The surface this binder covers lies on TonB, an energy transducer from Larkinella. It is mostly a face of beta strands, bordered by loops and helices, where aromatic and aliphatic side chains sit among charged ones. The binder is a 64-residue minibinder.

Target sequence: MKKLVLILGFWGLIGSVYGQQQRVEVKIKDAKDRTFGPVETSPEYPGGIEPYFNQNTRYPKEARQNGIKGRVFVSFRIDSLGYIQDSTVRVIRGLGYGCDEEAVRLVRNMARWKPGTVLNKPVSVKYNIPVLFPPKP

Starting binder sequence: MKLTKEQKKEIISFFKYSYAGFKPEDFEGFKDDNFEFVKDLIEDYLEDDSTPEEIKEFLKRYLN

This is the structural model for those sequences.
């Protein structure tokens, strides 16, 4: 019987009682009651996320002149139709020197994604991408 | 403030199972300052109206 696999999905939340912490039980009720848990399929960008950023990222002049290297972490929501919700695009951790603005521009210019799914139904998913500076050649 | 080993395991498991885009190594690559990144990430999830209230209360415990 594989029903135990579904029950194991709750173990990480139940096991915190030994830490003297208030336990929050997050239960999956059914497919229609939207769940706060892993998706069955993750959103996918047609053509790949890495090729998109390698081909389209501009290394800002100020960042290049100051030797700024690293990743800008961008958070956003992909809706159930596969579109990035512009109002949800945020830099969680930036580099400055124009990199943050470039990372936001890149995310907002992405085409329609394949949406994530739960029980074969498309769902809205919060997604995070590290954007590399300088971009790969 | 630094997270205990158990707290790090718990919060990494939460993000791995709750949202796309993260891998366990994304947290370990941020050396001794990993808590500041985790704090920023938690705050981003708390500001998201789509995050269930039960989950917001869970995450707030790591911001003490």
């Amino acid at each position: 019987m594989k029903k135990l696999v579904l029950i194991l999905g709750f173990w990480g939340l139940i096991g915190s009682v030994y830490g003297q912490q208030q336990r929050v039980e997050v239960k999956i009720k059914d497919a229609k009651d939207r769940t706060f848990g892993p998706v069955e399929t993750s959103p996918e960008y047609p053509g790949g996320i890495e090729p998109y950023f390698n081909q389209n990222t501009r290394y800002p002049k100020e960042a290049r002149q100051n030797g700024i290297k690293g990743r800008v972490f961008v958070s956003f929501r992909i809706d159930s139709l596969g579109y990035i919700q512009d109002s949800t695009v945020r830099v969680i951790r930036g580099l400055g020197y124009g990199c943050d603005e470039e990372a936001v521009r890149l995310v907002r210019n992405m085409a329609r994604w394949k949406p994530g799914t739960v029980l074969n139904k498309p769902v809205s998913v919060k997604y995070n991408i590290p954007v590399l500076f300088p971009p790969k050649p | 403030m630094k997270l205990t080993k158990e707290q790090k395991k718990e919060i990494i498991s939460f993000f791995k199972y709750s949202y796309a885009g993260f891998k366990p190594e994304d947290f370990e690559g941020f050396k001794d300052d990993n808590f500041e990144f985790v704090k920023d990430l938690i705050e981003d999830y708390l500001e998201d109206d789509s995050t269930p209230e039960e989950i917001k209360e869970f995450l707030k415990r790591y911001l003490n």

All structures and binding changes here are computed predictions, and none has been observed in an experiment. Each round edits the best design so far and is compared with it, and its edits carry forward only if it ranks higher. The starting binder has no reliable predicted placement on the target.

Q: What do S18N and Y45W do to the starting binder?

A: The pair ranks higher and is kept. The binder now settles on the target: N18, in its first helix, hydrogen-bonds to the backbone of target G37, and W45, in its third, rests against target K126. Tryptophan offers a broad surface for a lysine's carbon chain, though either edit could explain the gain.

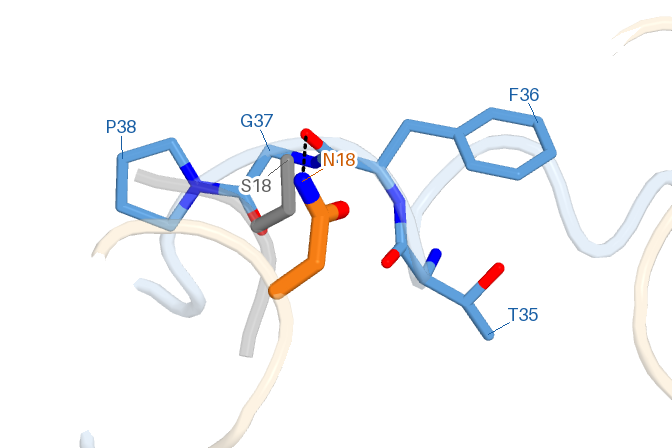
S18N near target F36 and G37, with the old side chain gray, the new one orange and target residues blue. The close-ups each come from a single predicted structure, whose polar contacts are dashed; the text counts only contacts that most of the models share.

Q: How do the loop edits Y19F and S50E fare?

A: The calculation favors them, and both carry forward. The binder repositions, and F19 keeps the tyrosine's contacts with target K126, Y127 and N128 while adding S75 and I92. Shedding the hydroxyl may suit this partly nonpolar spot. Binder S50 merely lay against target R77, whereas E50 forms salt bridges with target R34 and R77, plus a backbone hydrogen bond to R34.

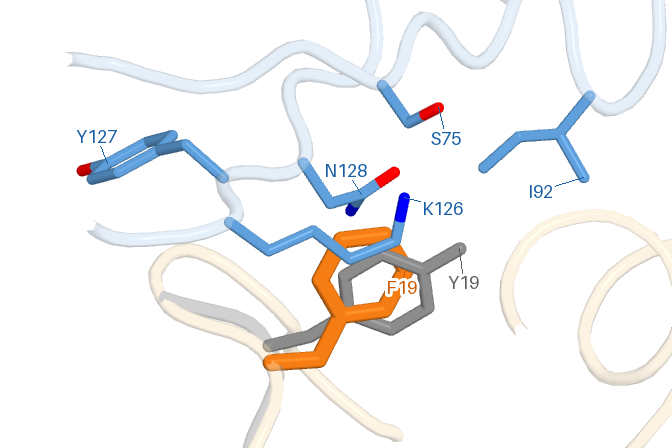
Y19F among target S75, I92 and K126 to N128, with the old binder laid onto the new pose.

Q: What follows from F19Y, A20I and L41I?

A: The design ranks far lower. In a changed pose, binder Y19 retains only target N128. Its loop neighbor A20 made backbone hydrogen bonds with target K126 and N128, and I20 loses the one to K126. In the third helix, I41 only grazes target I92, which leucine met fully. Several contacts weaken together, so the blame cannot be divided.

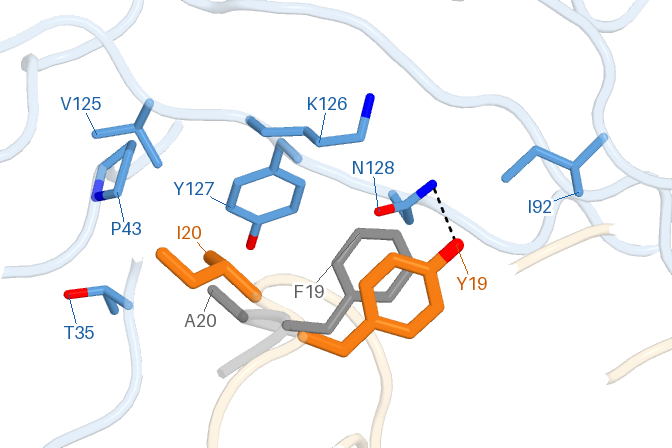
F19Y and A20I near target I92 and K126 to N128, with the old binder laid onto the new pose.

Q: Where do N18P, W45Y and E50S leave the design?

A: It ranks far worse, and the binder can no longer be placed reliably. N18 had been touching target F36, W45 target K126, and E50 target R34 and R77. Serine cannot make salt bridges, tyrosine offers less surface than tryptophan, and proline may disturb the first helix.

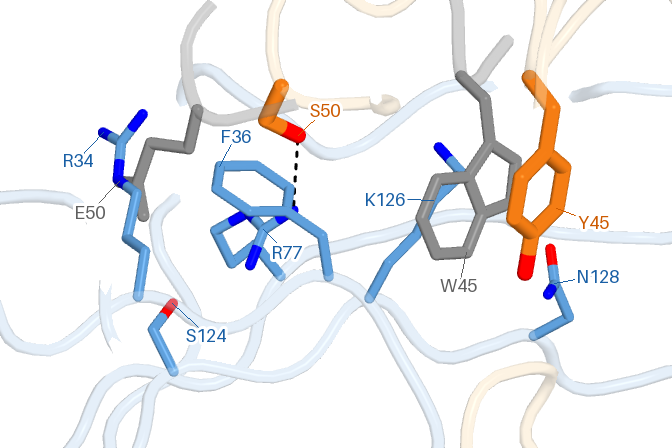
E50S and W45Y, with target R34, R77 and K126.

Q: What about A20L, D26A and D48M?

A: These are strongly disfavored by the calculation, which finds no dependable pose. Leucine adds bulk where binder A20 paired with the target strand. D26, in the second helix, only brushed the target, but loop residue D48 formed salt bridges with target R77 and K126 that methionine cannot make. Crowding and lost charge are both plausible causes.

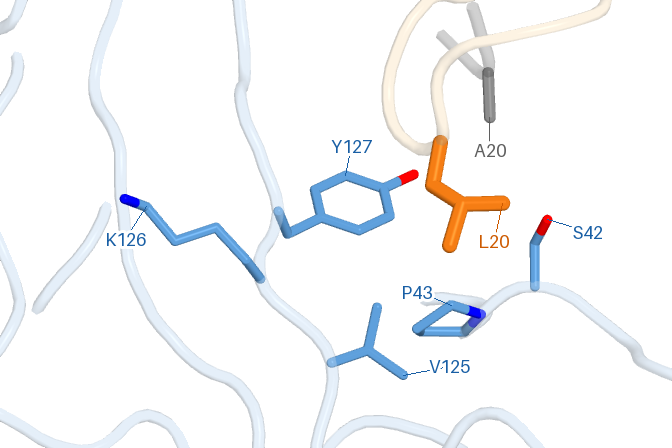
A20L beside target V125, K126 and Y127.

Q: How does the binder respond to S13K and D32E?

A: It ranks lower. S13, in the first helix, just reached target R23, while K13 has no lasting partner. Loop position 32 stays off the target with either acid. The binder moves and its D48 gains contact with target K126, but the contacts do not explain the decline.

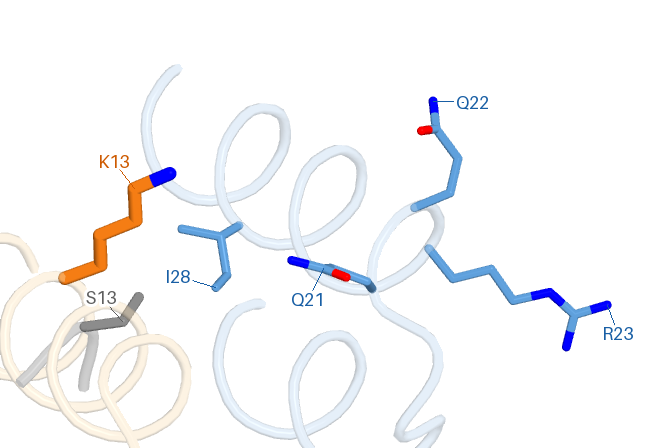
S13K near target Q22 and R23.

Q: What is the result of A20H with F37V?

A: The result ranks far worse. In an altered pose, binder H20 keeps both backbone hydrogen bonds and touches target V39 and V125 as well as Y127. In the third helix, F37 lay against target F73 and R93, but the smaller valine reaches only R93. Losing that aromatic contact may matter, as may the bulk of histidine.

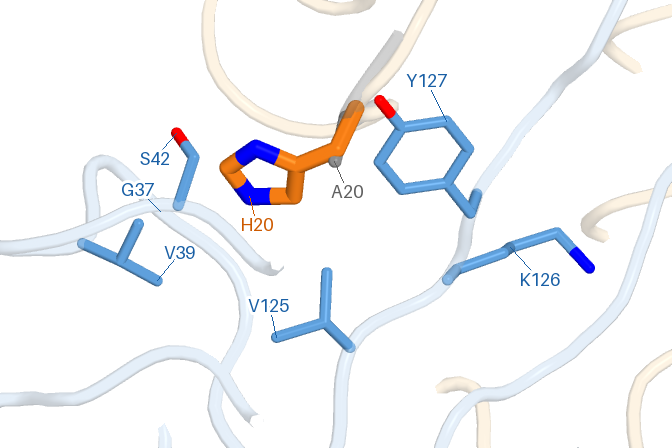
A20H with target V39, V125 and Y127.

Q: What happens with A20P, G29L and F30M?

A: This set ranks better, and all of it is carried forward. Binder P20 stays against target Y127 and hydrogen-bonds through its backbone to N128. Proline has no amide hydrogen, and the bond to target K126 goes, but its ring may stiffen the loop usefully. In the second helix, L29 reaches target F73, which glycine did not, while position 30 stays out of contact. As the binder resettles, its F22 also meets target F73 and N128. The credit cannot be assigned to one edit.

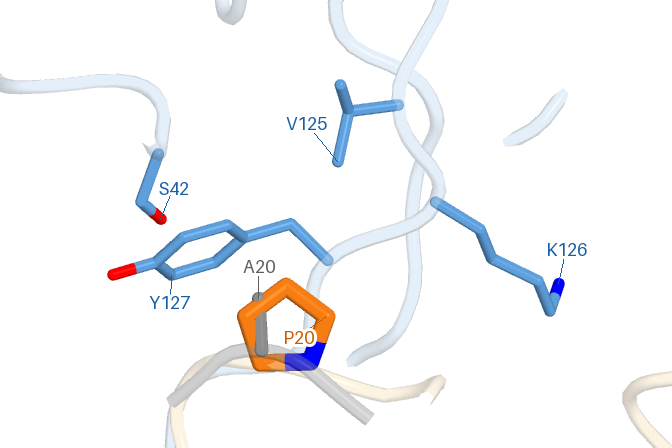
A20P alongside target V125, K126 and Y127.

Q: How are G21T and E50A judged?

A: The calculation strongly disfavors them, and the binder's placement becomes uncertain. Its loop residue G21 lightly touched target Y127, N128 and P130, where a branched threonine may not fit. Alanine also removes E50's salt bridge with target R77 and hydrogen bond to target S124.

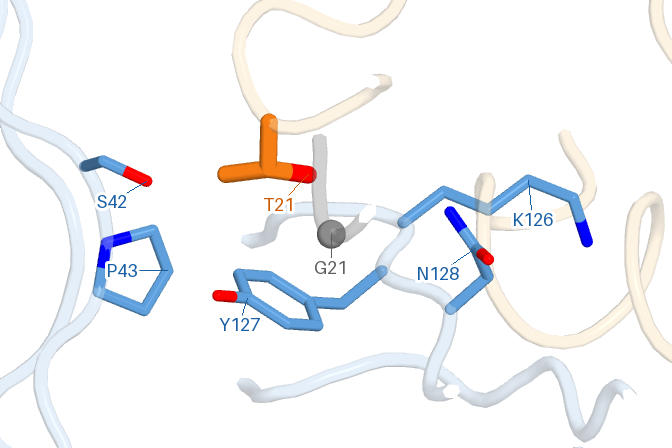
G21T near target Y127 and N128, with the variant laid onto the earlier design's pose.

Q: What comes of S13K, Y17E and V38I?

A: The ranking is about the same, so they are not kept. None of these helix positions had a lasting target partner, and afterwards only E17 skims target P38. The binder adjusts and its P20 meets target V125, with no evident benefit.

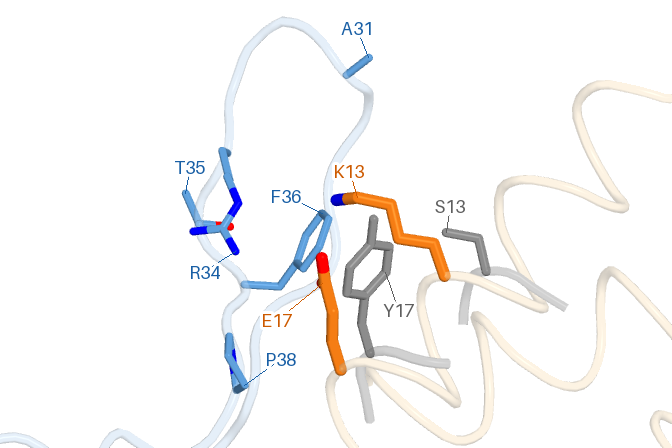
Y17E and S13K near target T35, F36 and P38.

Q: What do G21S and D40G bring?

A: They rank far lower. Binder S21 presses on target Y127, which glycine only brushed. In the third helix, G40 gives up the aspartate's salt bridge with target R93 and just grazes I92. The binder moves, pulling F19 off target S75, I92 and K126 and bringing its K23 near the like-charged target K136. Both a distorted loop and the missing bridge could contribute.

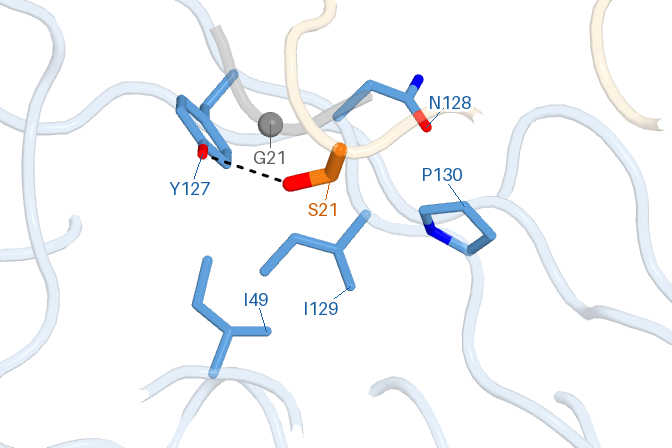
G21S beside target Y127, N128 and P130.

Q: How do F37Y and E54K compare?

A: They rank much worse. Binder Y37 still lies against target F73 and R93, and position 54, in the fourth helix, is out of contact before and after. Yet the binder slides: F19 leaves target S75, F22 leaves target F73, and P20 loses a hydrogen bond to target N128. The added hydroxyl may be hard to accommodate, though the charge reversal could also count.

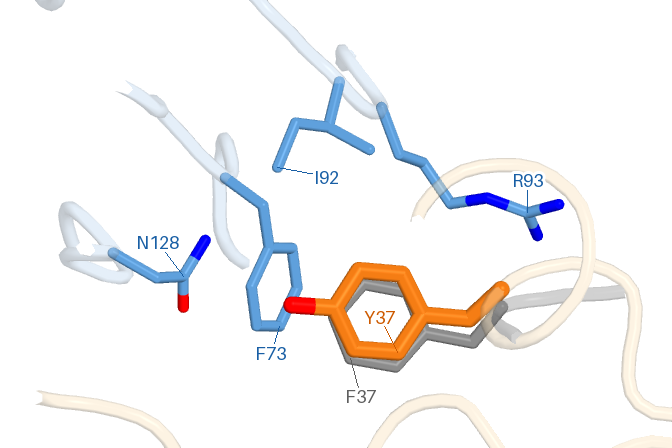
F37Y with target F73, I92 and R93.

Q: What is the effect of Y17E, D32E and V38I?

A: The ranking is essentially unchanged, and the best design so far stands. Binder E17 again skims target P38, while positions 32 and 38 stay clear of the target. These peripheral sites appear tolerant of such substitutions.

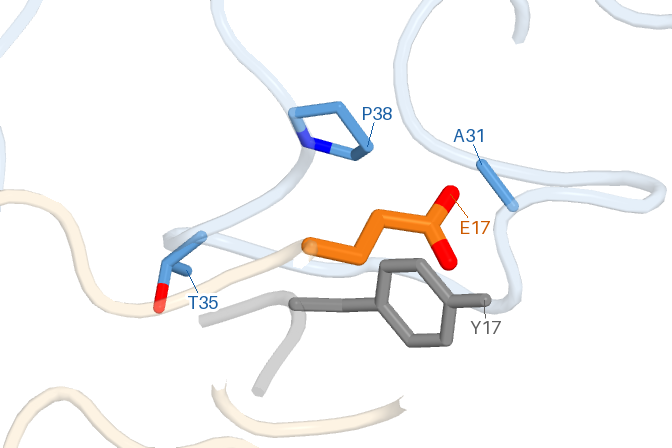
Y17E near target T35 and P38.

Q: Where do Y17S and D40Y rank?

A: They rank far lower. Binder position 17 has no stable contact either way. Y40 leans on target I92 but forfeits the salt bridge with R93, and in the new pose binder F19 loses target S75 and P20 loses a hydrogen bond to target N128. Since position 17 tolerated glutamate, the lost aspartate is the likelier cause.

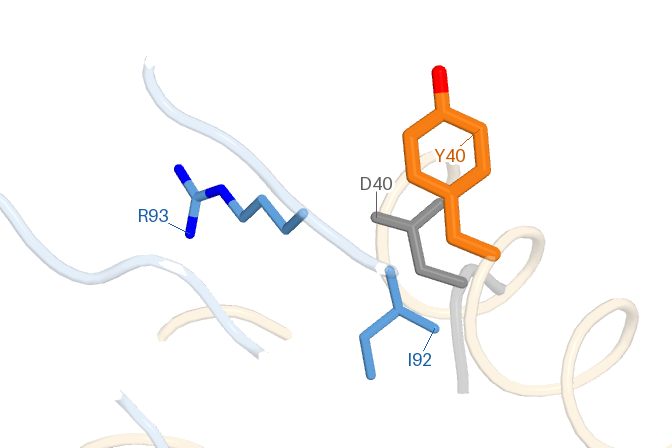
D40Y next to target I92 and R93.

Q: What do F19A, F22Y and E36F produce?

A: The design is heavily disfavored by the calculation. Binder A19 keeps only a faint touch on target N128, vacating the space phenylalanine filled. In the same loop, Y22 retains target F73 and N128 and adds a hydrogen bond to N128. In the third helix, E36F loses a backbone hydrogen bond to target R93. The binder also moves, drawing its D26 and L29 off target F73. Removing the ring at 19 is probably a major cost.

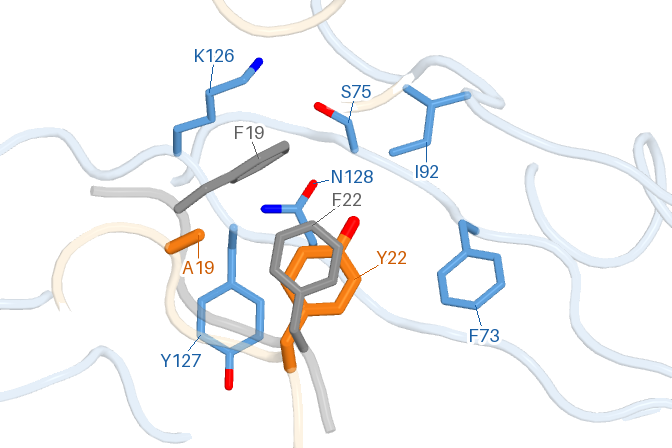
F19A and F22Y with target F73, I92 and N128.

Q: How does the pairing of P20H and E50F turn out?

A: It ranks far worse, with no trustworthy placement. Histidine replaces the compact proline that sat against target Y127, and phenylalanine cannot reproduce binder E50's polar bonds to target R77 and S124. Either could unseat the binder.

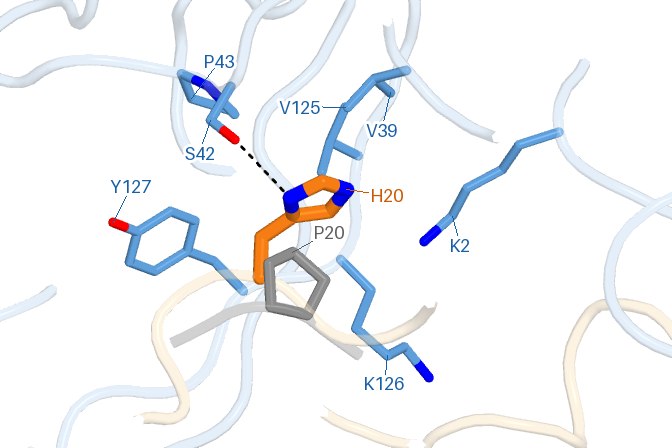
P20H near target V125, K126 and Y127.

Q: What changes with F19M, F22I and W45V?

A: The design ranks lower. As the binder repositions, M19 leaves the patch around target I92 for target F36, I22 keeps target N128 but loses F73, and V45 touches target F36 and K126. Binder D48 also loses its salt bridge with target K126. The replacements are all hydrophobic, which suggests that ring shape or size matters at one or more of these sites.

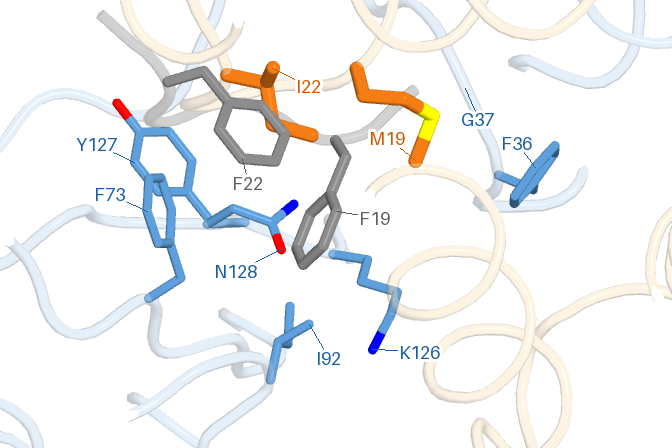
F19M and F22I with target F36, F73, I92 and N128.

Q: What is the outcome for F22Y, E50K and E54R?

A: The calculation strongly disfavors the set and cannot settle on a pose. Binder K50 would put a positive charge where glutamate paired with target R77, a likely repulsion. Y22 adds a hydroxyl to the ring that met target F73 and N128, and position 54 had no regular contact to lose.

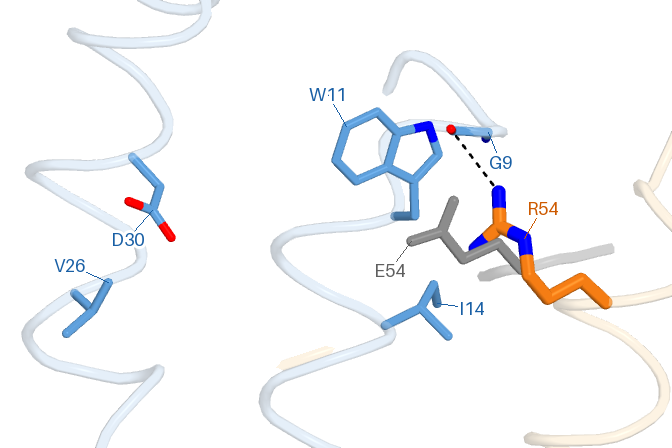
E54R with target W11, I14, V26 and D30.

Q: How do E36S and E50W come out?

A: They rank far lower, and the binder again lacks a reliable placement. Its E36 bonded to target R93 through the backbone, which serine could in principle still do. Tryptophan cannot replace binder E50's salt bridge with target R77, making that edit the stronger suspect.

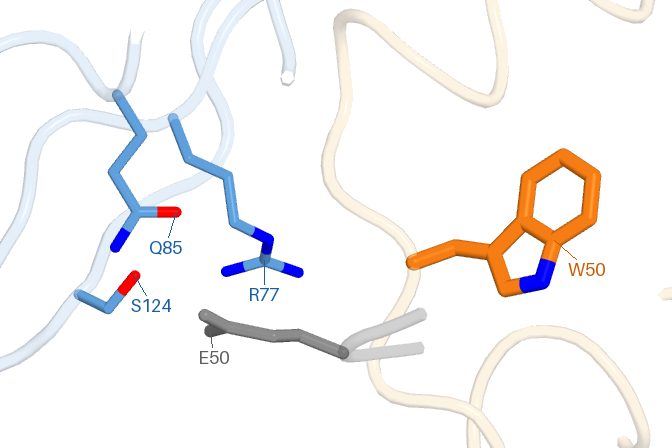
E50W near target R77, Q85 and S124, with the variant laid onto the earlier design's pose.

The best design overall comes from round 8 and carries S18N, Y19F, A20P, G29L, F30M, Y45W and S50E. It ranks far higher than the start, and its interface is predicted with confidence.

Final binder sequence: MKLTKEQKKEIISFFKYNFPGFKPEDFELMKDDNFEFVKDLIEDWLEDDETPEEIKEFLKRYLN

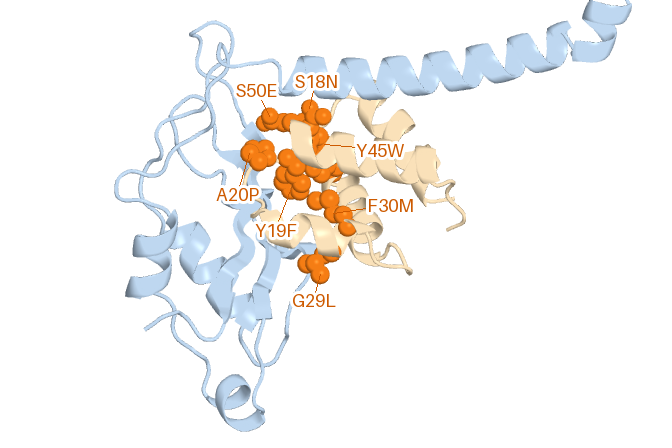
The final complex, with the target pale blue, the binder pale orange and side chains that differ from the start as orange spheres.

Because edits always came in groups, the preferences at single positions are inferences. The predictions favor a binder loop lying along target K126 to N128, with phenylalanine at 19 reaching target S75 and I92, a compact residue at 20 (proline, or earlier alanine) and glycine at 21. They favor nonpolar side chains around this loop: binder F22, L29 and F37 on target F73, L41 on target I92, and W45 on target K126.

The target's positive charges call for acids on the binder: D26 for target R71, D40 for R93, D44 for R90 and K126, E47 for R90, D48 for R77 and K126, and E50 for R77. Every round that replaces binder E50 loses a reliable pose. The predictions argue against removing the acids at 40, 48 or 50, putting bulky residues at 20 or a side chain at 21, and shrinking or adding hydroxyls to the rings at 19, 22 and 37.